Changing a nanobody against a Flavobacteriales thioredoxin

The target is thiol reductase thioredoxin from Flavobacteriales: MFVEANADDLKTKIEEHQKVMVQYGATWCGNCKITKPKFKRFSREHEDILFIYVDAEKYPESRQLANVSNLPTFASFKNGKLVEEAQGNKIETIEQVLNAIASN

The starting nanobody, numbered sequentially rather than by an antibody scheme: QVQLVESGGGSVQAGGSLRLSCAASGSISSFNTLAWFRQAPGKGREGVAVIFDGETTYDAVKGRFTISQDNAKNTLYLQMNSLKPEDTAMYYCAALKIDPDREGYGYSIDDFYWGQGTQVTVSS

Folding the sequences together gives this model.
């Protein structure tokens, strides 16, 4: 399942769902536009994982749940805790972060 | 090195219009990301409208503001209609060349070339 965050509520989402996969982005971030379709595609292959796109500039509390120093940043959460994060614009970056929570 | 200079700001009544211009000292066609940001007192700088690869990819106030570029004049524009007091802010133009192939590196807001800003004040 894929959603775009419309509120600063990622903390609530990671508490409500066992597995959460996040792409942090911003309106100015061209690489985020490139990675977003790839991120959405993975959500179709992992129906047990909530995929969330979060604007890290609009939603500072959600940004603080990971180390978001530049964009895009991918983060994965399991049982309310950050498991993996990485920065980059390649599909392999998304896979690295996703695979940390996709098993089990 | 590019310099960006905004103009067209000023005071206007609610419901009014302004057109902001951003003149570039170099070719704006060498950037694939062109944007207007704004910053109200006591708030962070926020994106208002963005062009990426020649397409408008963001519009924070849907339908009220229109971003455009004129490559022949090296100028970026923001047409602001139906202005509200909450639009009161310093408006900045910004430019960035995002490389989609750069491995392992992202971009931050500090990577932009920034103008000095032009003030827009909307009274009720």
């Amino acid at each position: 399942m894929f959603v775009e965050a419309n509120a600063d509520d990622l903390k609530t989402k990671i508490e409500e769902h066992q597995k959460v996969m996040v792409q942090y982005g911003a309106t100015w971030c061209g690489n985020c536009k490139i990675t977003k379709p790839k991120f959405k595609r993975f959500s179709r292959e992992h129906e047990d994982i909530l995929f969330i796109y979060v604007d890290a500039e609009k939603y500072p509390e959600s940004r603080q749940l990971a180390n978001v120093s530049n964009l895009p940043t991918f983060a994965s959460f399991k049982n309310g805790k950050l498991v993996e994060e990485a920065q980059g614009n390649k599909i392999e970056t998304i896979e690295q972060v996703l695979n940390a929570i996709a098993s089990n | 090195q590019v310099q960006l200079v905004e103009s067209g700001g000023g005071s206007v009544q609610a419901g009014g219009s302004l057109r902001l211009s951003c003149a570039a000292s170099g070719s704006i066609s060498s950037f694939n990301t062109l944007a207007w940001f704004r910053q109200a007192p006591g708030k962070g700088r926020e994106g208002v409208a963005v062009i990426f690869d020649g397409e408008t990819t963001y519009d924070a106030v849907k339908g009220r503001f229109t971003i455009s570029q004129d490559n022949a004049k090296n100028t970026l524009y923001l047409q602001m209609n139906s202005l509200k007091p909450e639009d009161t802010a310093m408006y900045y133009c910004a430019a960035l060349k995002i490389d989609p192939d750069r491995e392992g590196y992202g971009y931050s807001i500090d990577d932009f070339y920034w103008g000095q800003g032009t003030q827009v004040t909307v009274s009720s």

All the structures and binding effects here are computed predictions, not lab measurements.

Under G106D, the predicted affinity of this binder moves downward. Gly106, in the binder's CDR3, only brushes the target's Asn70 and Leu71, and with aspartate there the complex cannot be placed reliably. The loop may need glycine's small size or backbone freedom, so the starting design stays.

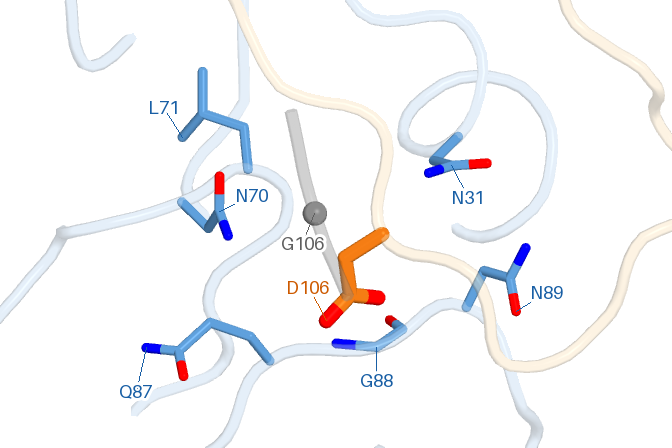
G106D near target Asn70, Leu71 and Gln87 to Asn89, with the old side chain in gray, the new one in orange and target residues in blue. Only one of the repeated predictions is pictured each time, with dashes for its possible hydrogen bonds; a bond that most other predictions lack is treated as absent in the text.

My guess from the prediction is that Y58L leaves binding about unchanged. In CDR2, tyrosine and leucine both rest against the target's Thr27, which suggests this contact does not need an aromatic ring. The change is not kept.

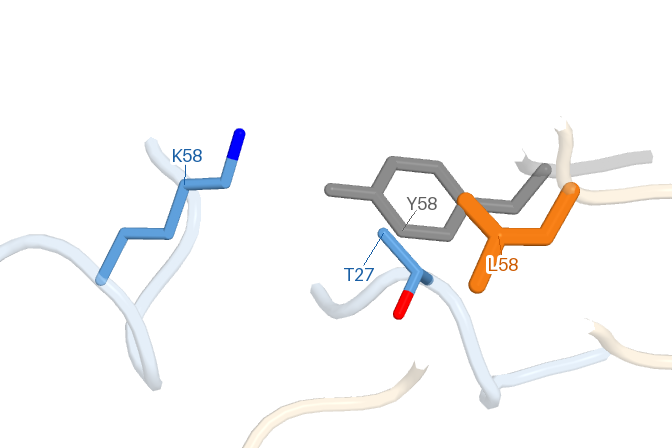
Y58L beside target Thr27 and Lys58.

Computationally, the binder carrying P100Q+G106Y binds less well than the best design so far. In CDR3, Pro100 lies against the target's Ile34 and hydrogen bonds through its backbone to Asn89, but the variant has no dependable binding geometry. Losing proline's rigidity or crowding position 106 could each be responsible. Both changes are dropped.

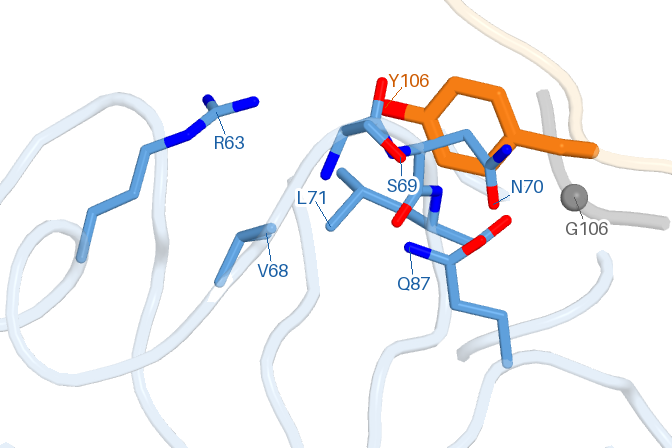
G106Y laid onto the earlier design's pose, with target Arg63, Val68 to Leu71 and Gln87.

When Y105Q is introduced into the best design so far, predicted binding improves greatly. This CDR3 tyrosine only grazes the target's Asn31, and glutamine grazes Asn31 and Gly88. More happens elsewhere: binder Phe52 gains contact with target Ile34 and binder Ser108 with target Asn70, while Pro100 loses its hydrogen bond to Asn89. Perhaps a slimmer, flexible side chain lets the loop settle better. Y105Q is carried forward.

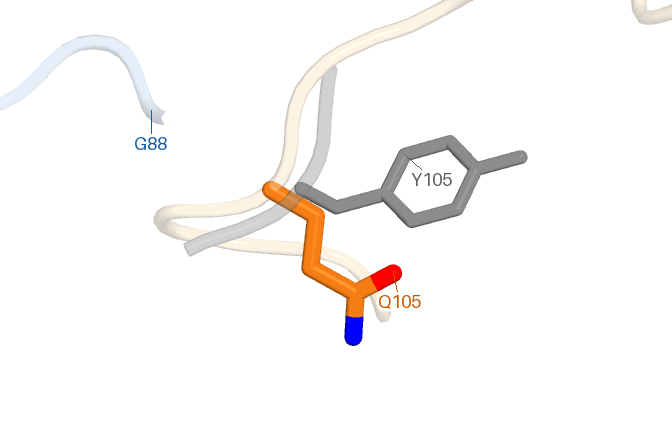
Y105Q near target Gly88.

Given T57Y+I109L, predicted binding to the target rises. Position 57 in CDR2 still meets the target's Lys33, now with a ring that could lie along the lysine's hydrocarbon stem. Position 109 in CDR3 still meets the target's Trp28, with differently branched hydrophobic bulk. Binder Val50 and Asp59 also take over from Tyr58 against target Thr27, with Asp59 adding a hydrogen bond. Neither change can be credited alone, and both are kept.

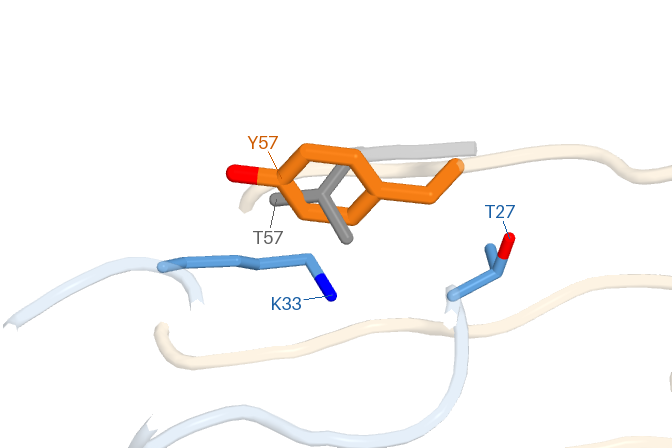
T57Y with target Thr27 and Lys33.

Upon G104E, the complex is predicted to form more readily. Gly104 in CDR3 just skims the target's Gln87, Gly88 and Lys90, whereas glutamate lies against Lys90 and forms a salt bridge with it. The binder's Gln105 also gains a backbone hydrogen bond to target Asn70. Pairing an acid with that lysine is the likely benefit, and G104E joins the best design so far.

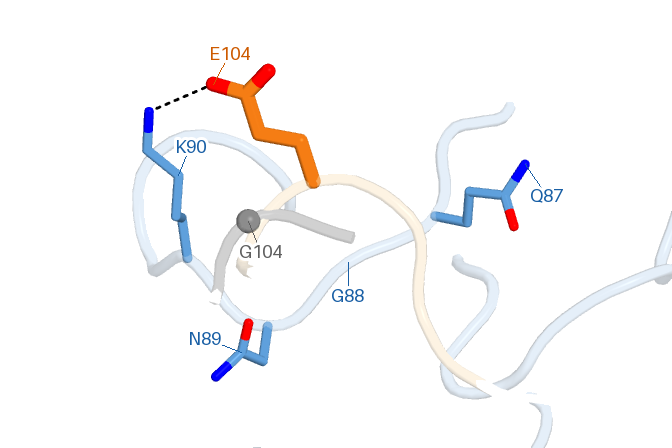
G104E with target Gln87, Gly88, Asn89 and Lys90.

Under Y58L+S108N, the computed affinity moves sharply downward. By now Tyr58 only just reaches the target's Thr27, and Ser108 in CDR3 sits lightly against target Trp28, Ser69 and Asn70. The variant cannot be positioned with confidence. Since Y58L was neutral earlier, I suspect asparagine is too large at 108, but that was a different background and S108N is not tested alone. Neither is kept.

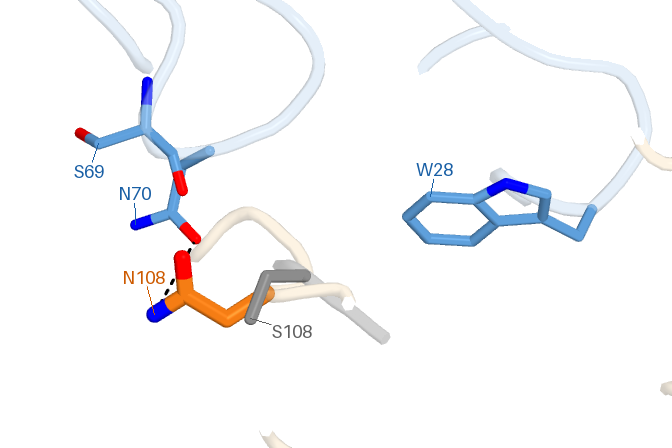
S108N with target Trp28, Ser69 and Asn70.

Going by the prediction, my guess is that L109A weakens binding considerably. Alanine still touches the target's Trp28, but a methyl group can cover much less of an indole ring than leucine can. The extent of hydrophobic cover seems to matter here, and Leu109 stays.

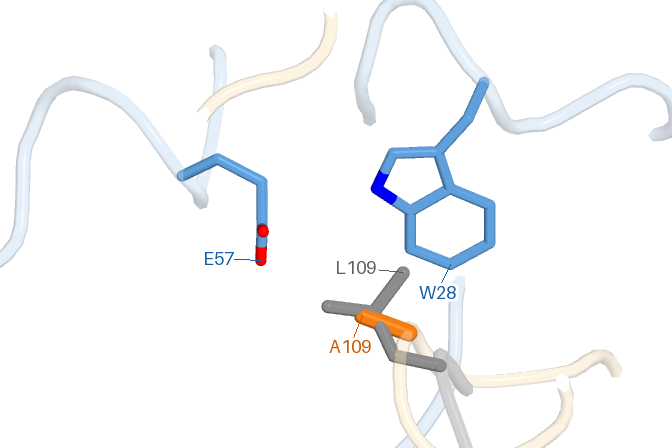
L109A with target Trp28 and Glu57.

Computationally, the binder carrying F52H compares very unfavorably with the best design so far. Phe52 in CDR2 lies over the target's Gly30, where the lack of a side chain lets a flat ring approach the helix backbone. Histidine yields no trustworthy placement, possibly because its smaller, polar ring is costly to bury there. Phe52 is retained.

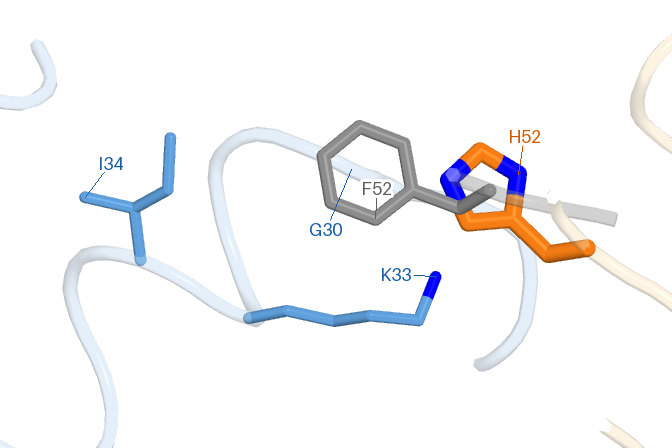
F52H with target Gly30, Lys33 and Ile34.

When V50A is introduced, predicted binding holds roughly steady. Val50 in CDR2 presses against the target's Thr27 and Trp28, while alanine hardly reaches either. These contacts apparently contribute less than Leu109's, although the same tryptophan is involved. With nothing gained, valine stays.

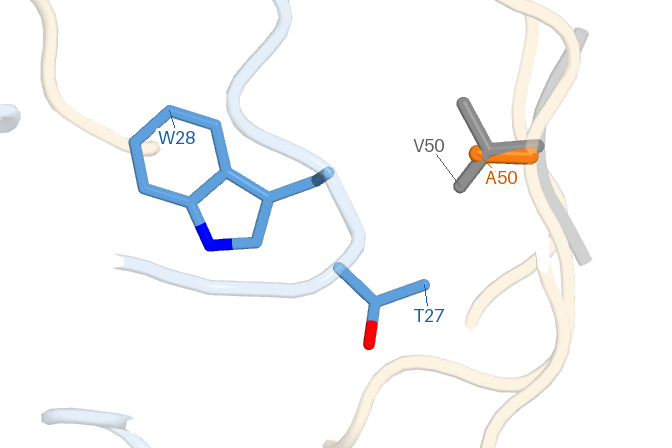
V50A with target Thr27 and Trp28.

Modelled binding to the target, given Y57K, drops. Tyrosine rests on the target's Lys33, but the new lysine contacts Thr27 instead. Like charges may push it away from Lys33, and the ring's broad surface is lost too. This supports keeping Tyr57, without showing how much it added over the original threonine.

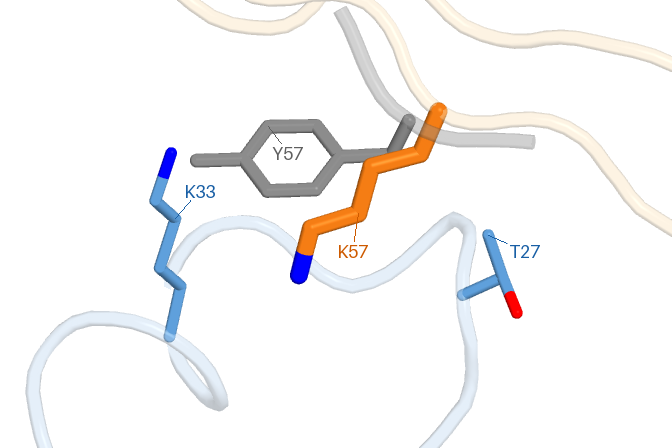
Y57K with target Thr27 and Lys33.

Upon E103D, the complex is expected to form less readily. Glu103 in CDR3 makes a backbone-to-backbone hydrogen bond with the target's Asn89 and leans on Lys90. The shorter aspartate gains a salt bridge to Lys90 but loses that hydrogen bond, and binder Glu104 loses both its contact and its salt bridge with the lysine. Pro100 regains its backbone bond to Asn89, evidently without making up the difference. The two acids seem to compete for one partner, and Glu103 is kept.

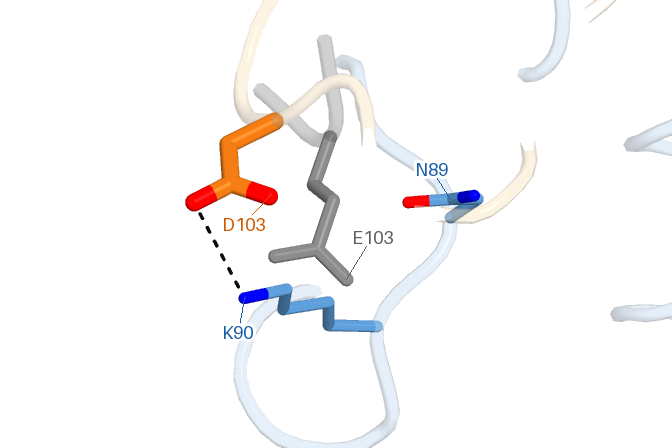
E103D with target Asn89 and Lys90.

Under R102M, the predicted affinity moves downward. Arg102 in CDR3 has only glancing contact with the target's Asn70 and Asn89, and methionine has similarly faint contact with Asn31. Binder Gly106 gains a backbone hydrogen bond to target Asn70 and binder Tyr107 settles against Trp28 and Cys29, while Glu103 comes off Lys90. These mixed shifts do not clearly explain the loss, though arginine may help shape the loop. It stays.

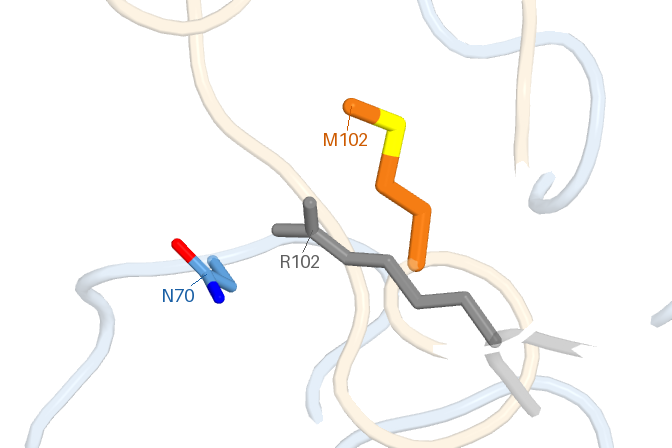
R102M near target Asn70.

My guess, based on the modelling, is that F52L+R102Y weakens binding greatly. Leu52 touches the target's Gly30 and also Lys33, Tyr102 finds no consistent partner, and the binder's Gln105 loses its backbone hydrogen bond to target Asn70. Both positions have already fared badly with other replacements, so either change could be at fault. Both are discarded.

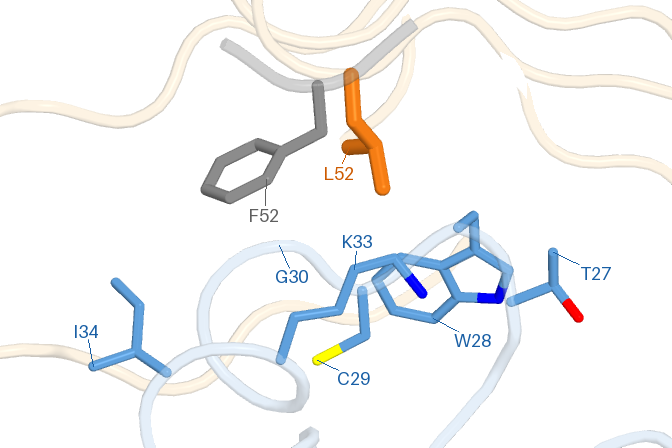
F52L with target Thr27 to Gly30, Lys33 and Ile34.

Computationally, the binder carrying G106Q binds far less well than the best design so far. Gly106 sits lightly against the target's Asn70, Leu71 and Gly88, and glutamine leaves the binding geometry uncertain. A neutral side chain fares badly just as aspartate did, which points to space or backbone shape more than charge. Glycine stays.

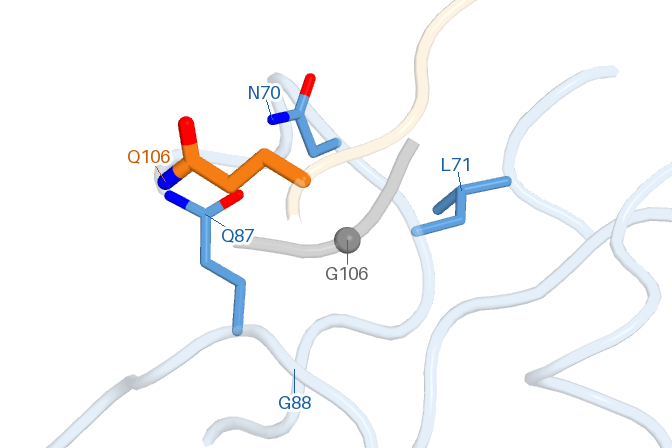
G106Q laid onto the earlier design's pose, with target Asn70, Leu71, Gln87 and Gly88.

When Y107M is introduced, predicted binding declines steeply. Methionine keeps this CDR3 position's backbone-to-backbone hydrogen bond with the target's Leu71, while binder Asp59 loses its hydrogen bond to target Thr27. That hardly explains so large a fall. The tyrosine ring, which lies against target Trp28 in some earlier structures, may brace the loop. The change is not kept.

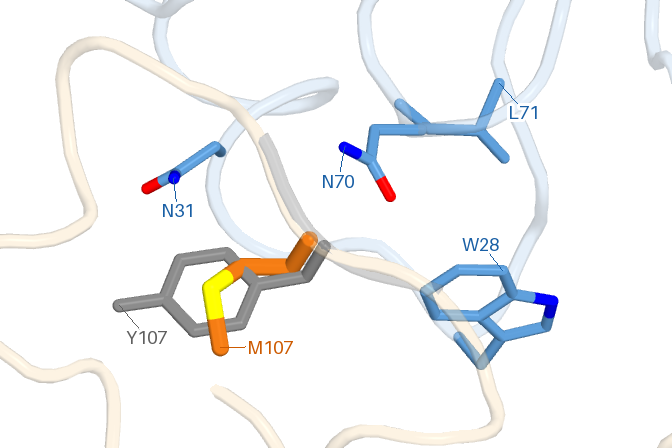
Y107M with target Trp28, Asn31, Asn70 and Leu71.

The best design overall carries T57Y+G104E+Y105Q+I109L. It has a confidently modelled interface and is predicted to bind far better than the start.

Its sequence is: QVQLVESGGGSVQAGGSLRLSCAASGSISSFNTLAWFRQAPGKGREGVAVIFDGETYYDAVKGRFTISQDNAKNTLYLQMNSLKPEDTAMYYCAALKIDPDREEQGYSLDDFYWGQGTQVTVSS

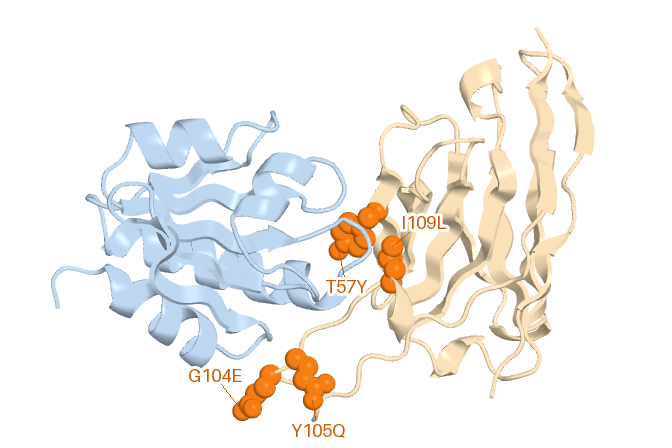
The whole final complex, with the target in pale blue, the binder in pale orange and side chains that differ from the start as orange spheres.

So what does this target want? The predictions favor generous hydrophobic cover for its Trp28, supplied by binder Phe37 in the framework, Val50, Leu109 and Phe112. Leucine's bulk appears important at 109, while position 50 tolerates alanine. Over the target's Gly30 they favor Phe52, accompanied by Ile98, and against its Lys33 they prefer tyrosine to lysine at 57. Binder Asp59 adds a hydrogen bond to target Thr27 and a salt bridge to target Lys58, though it is never varied.

Along CDR3, the predictions favor glutamates at both 103 and 104, with Glu104 pairing with the target's Lys90. Backbone hydrogen bonds tie binder Glu103, Gln105 and Tyr107 to target Asn89, Asn70 and Leu71, respectively. That stretch does best with arginine at 102, glutamine rather than tyrosine at 105, glycine at 106 and tyrosine at 107, and serine is the safer choice at 108. The predictions argue against adding a side chain at 106, shortening the acid at 103, putting a polar ring at 52 or a positive charge at 57, and trimming the hydrophobic side chain at 109.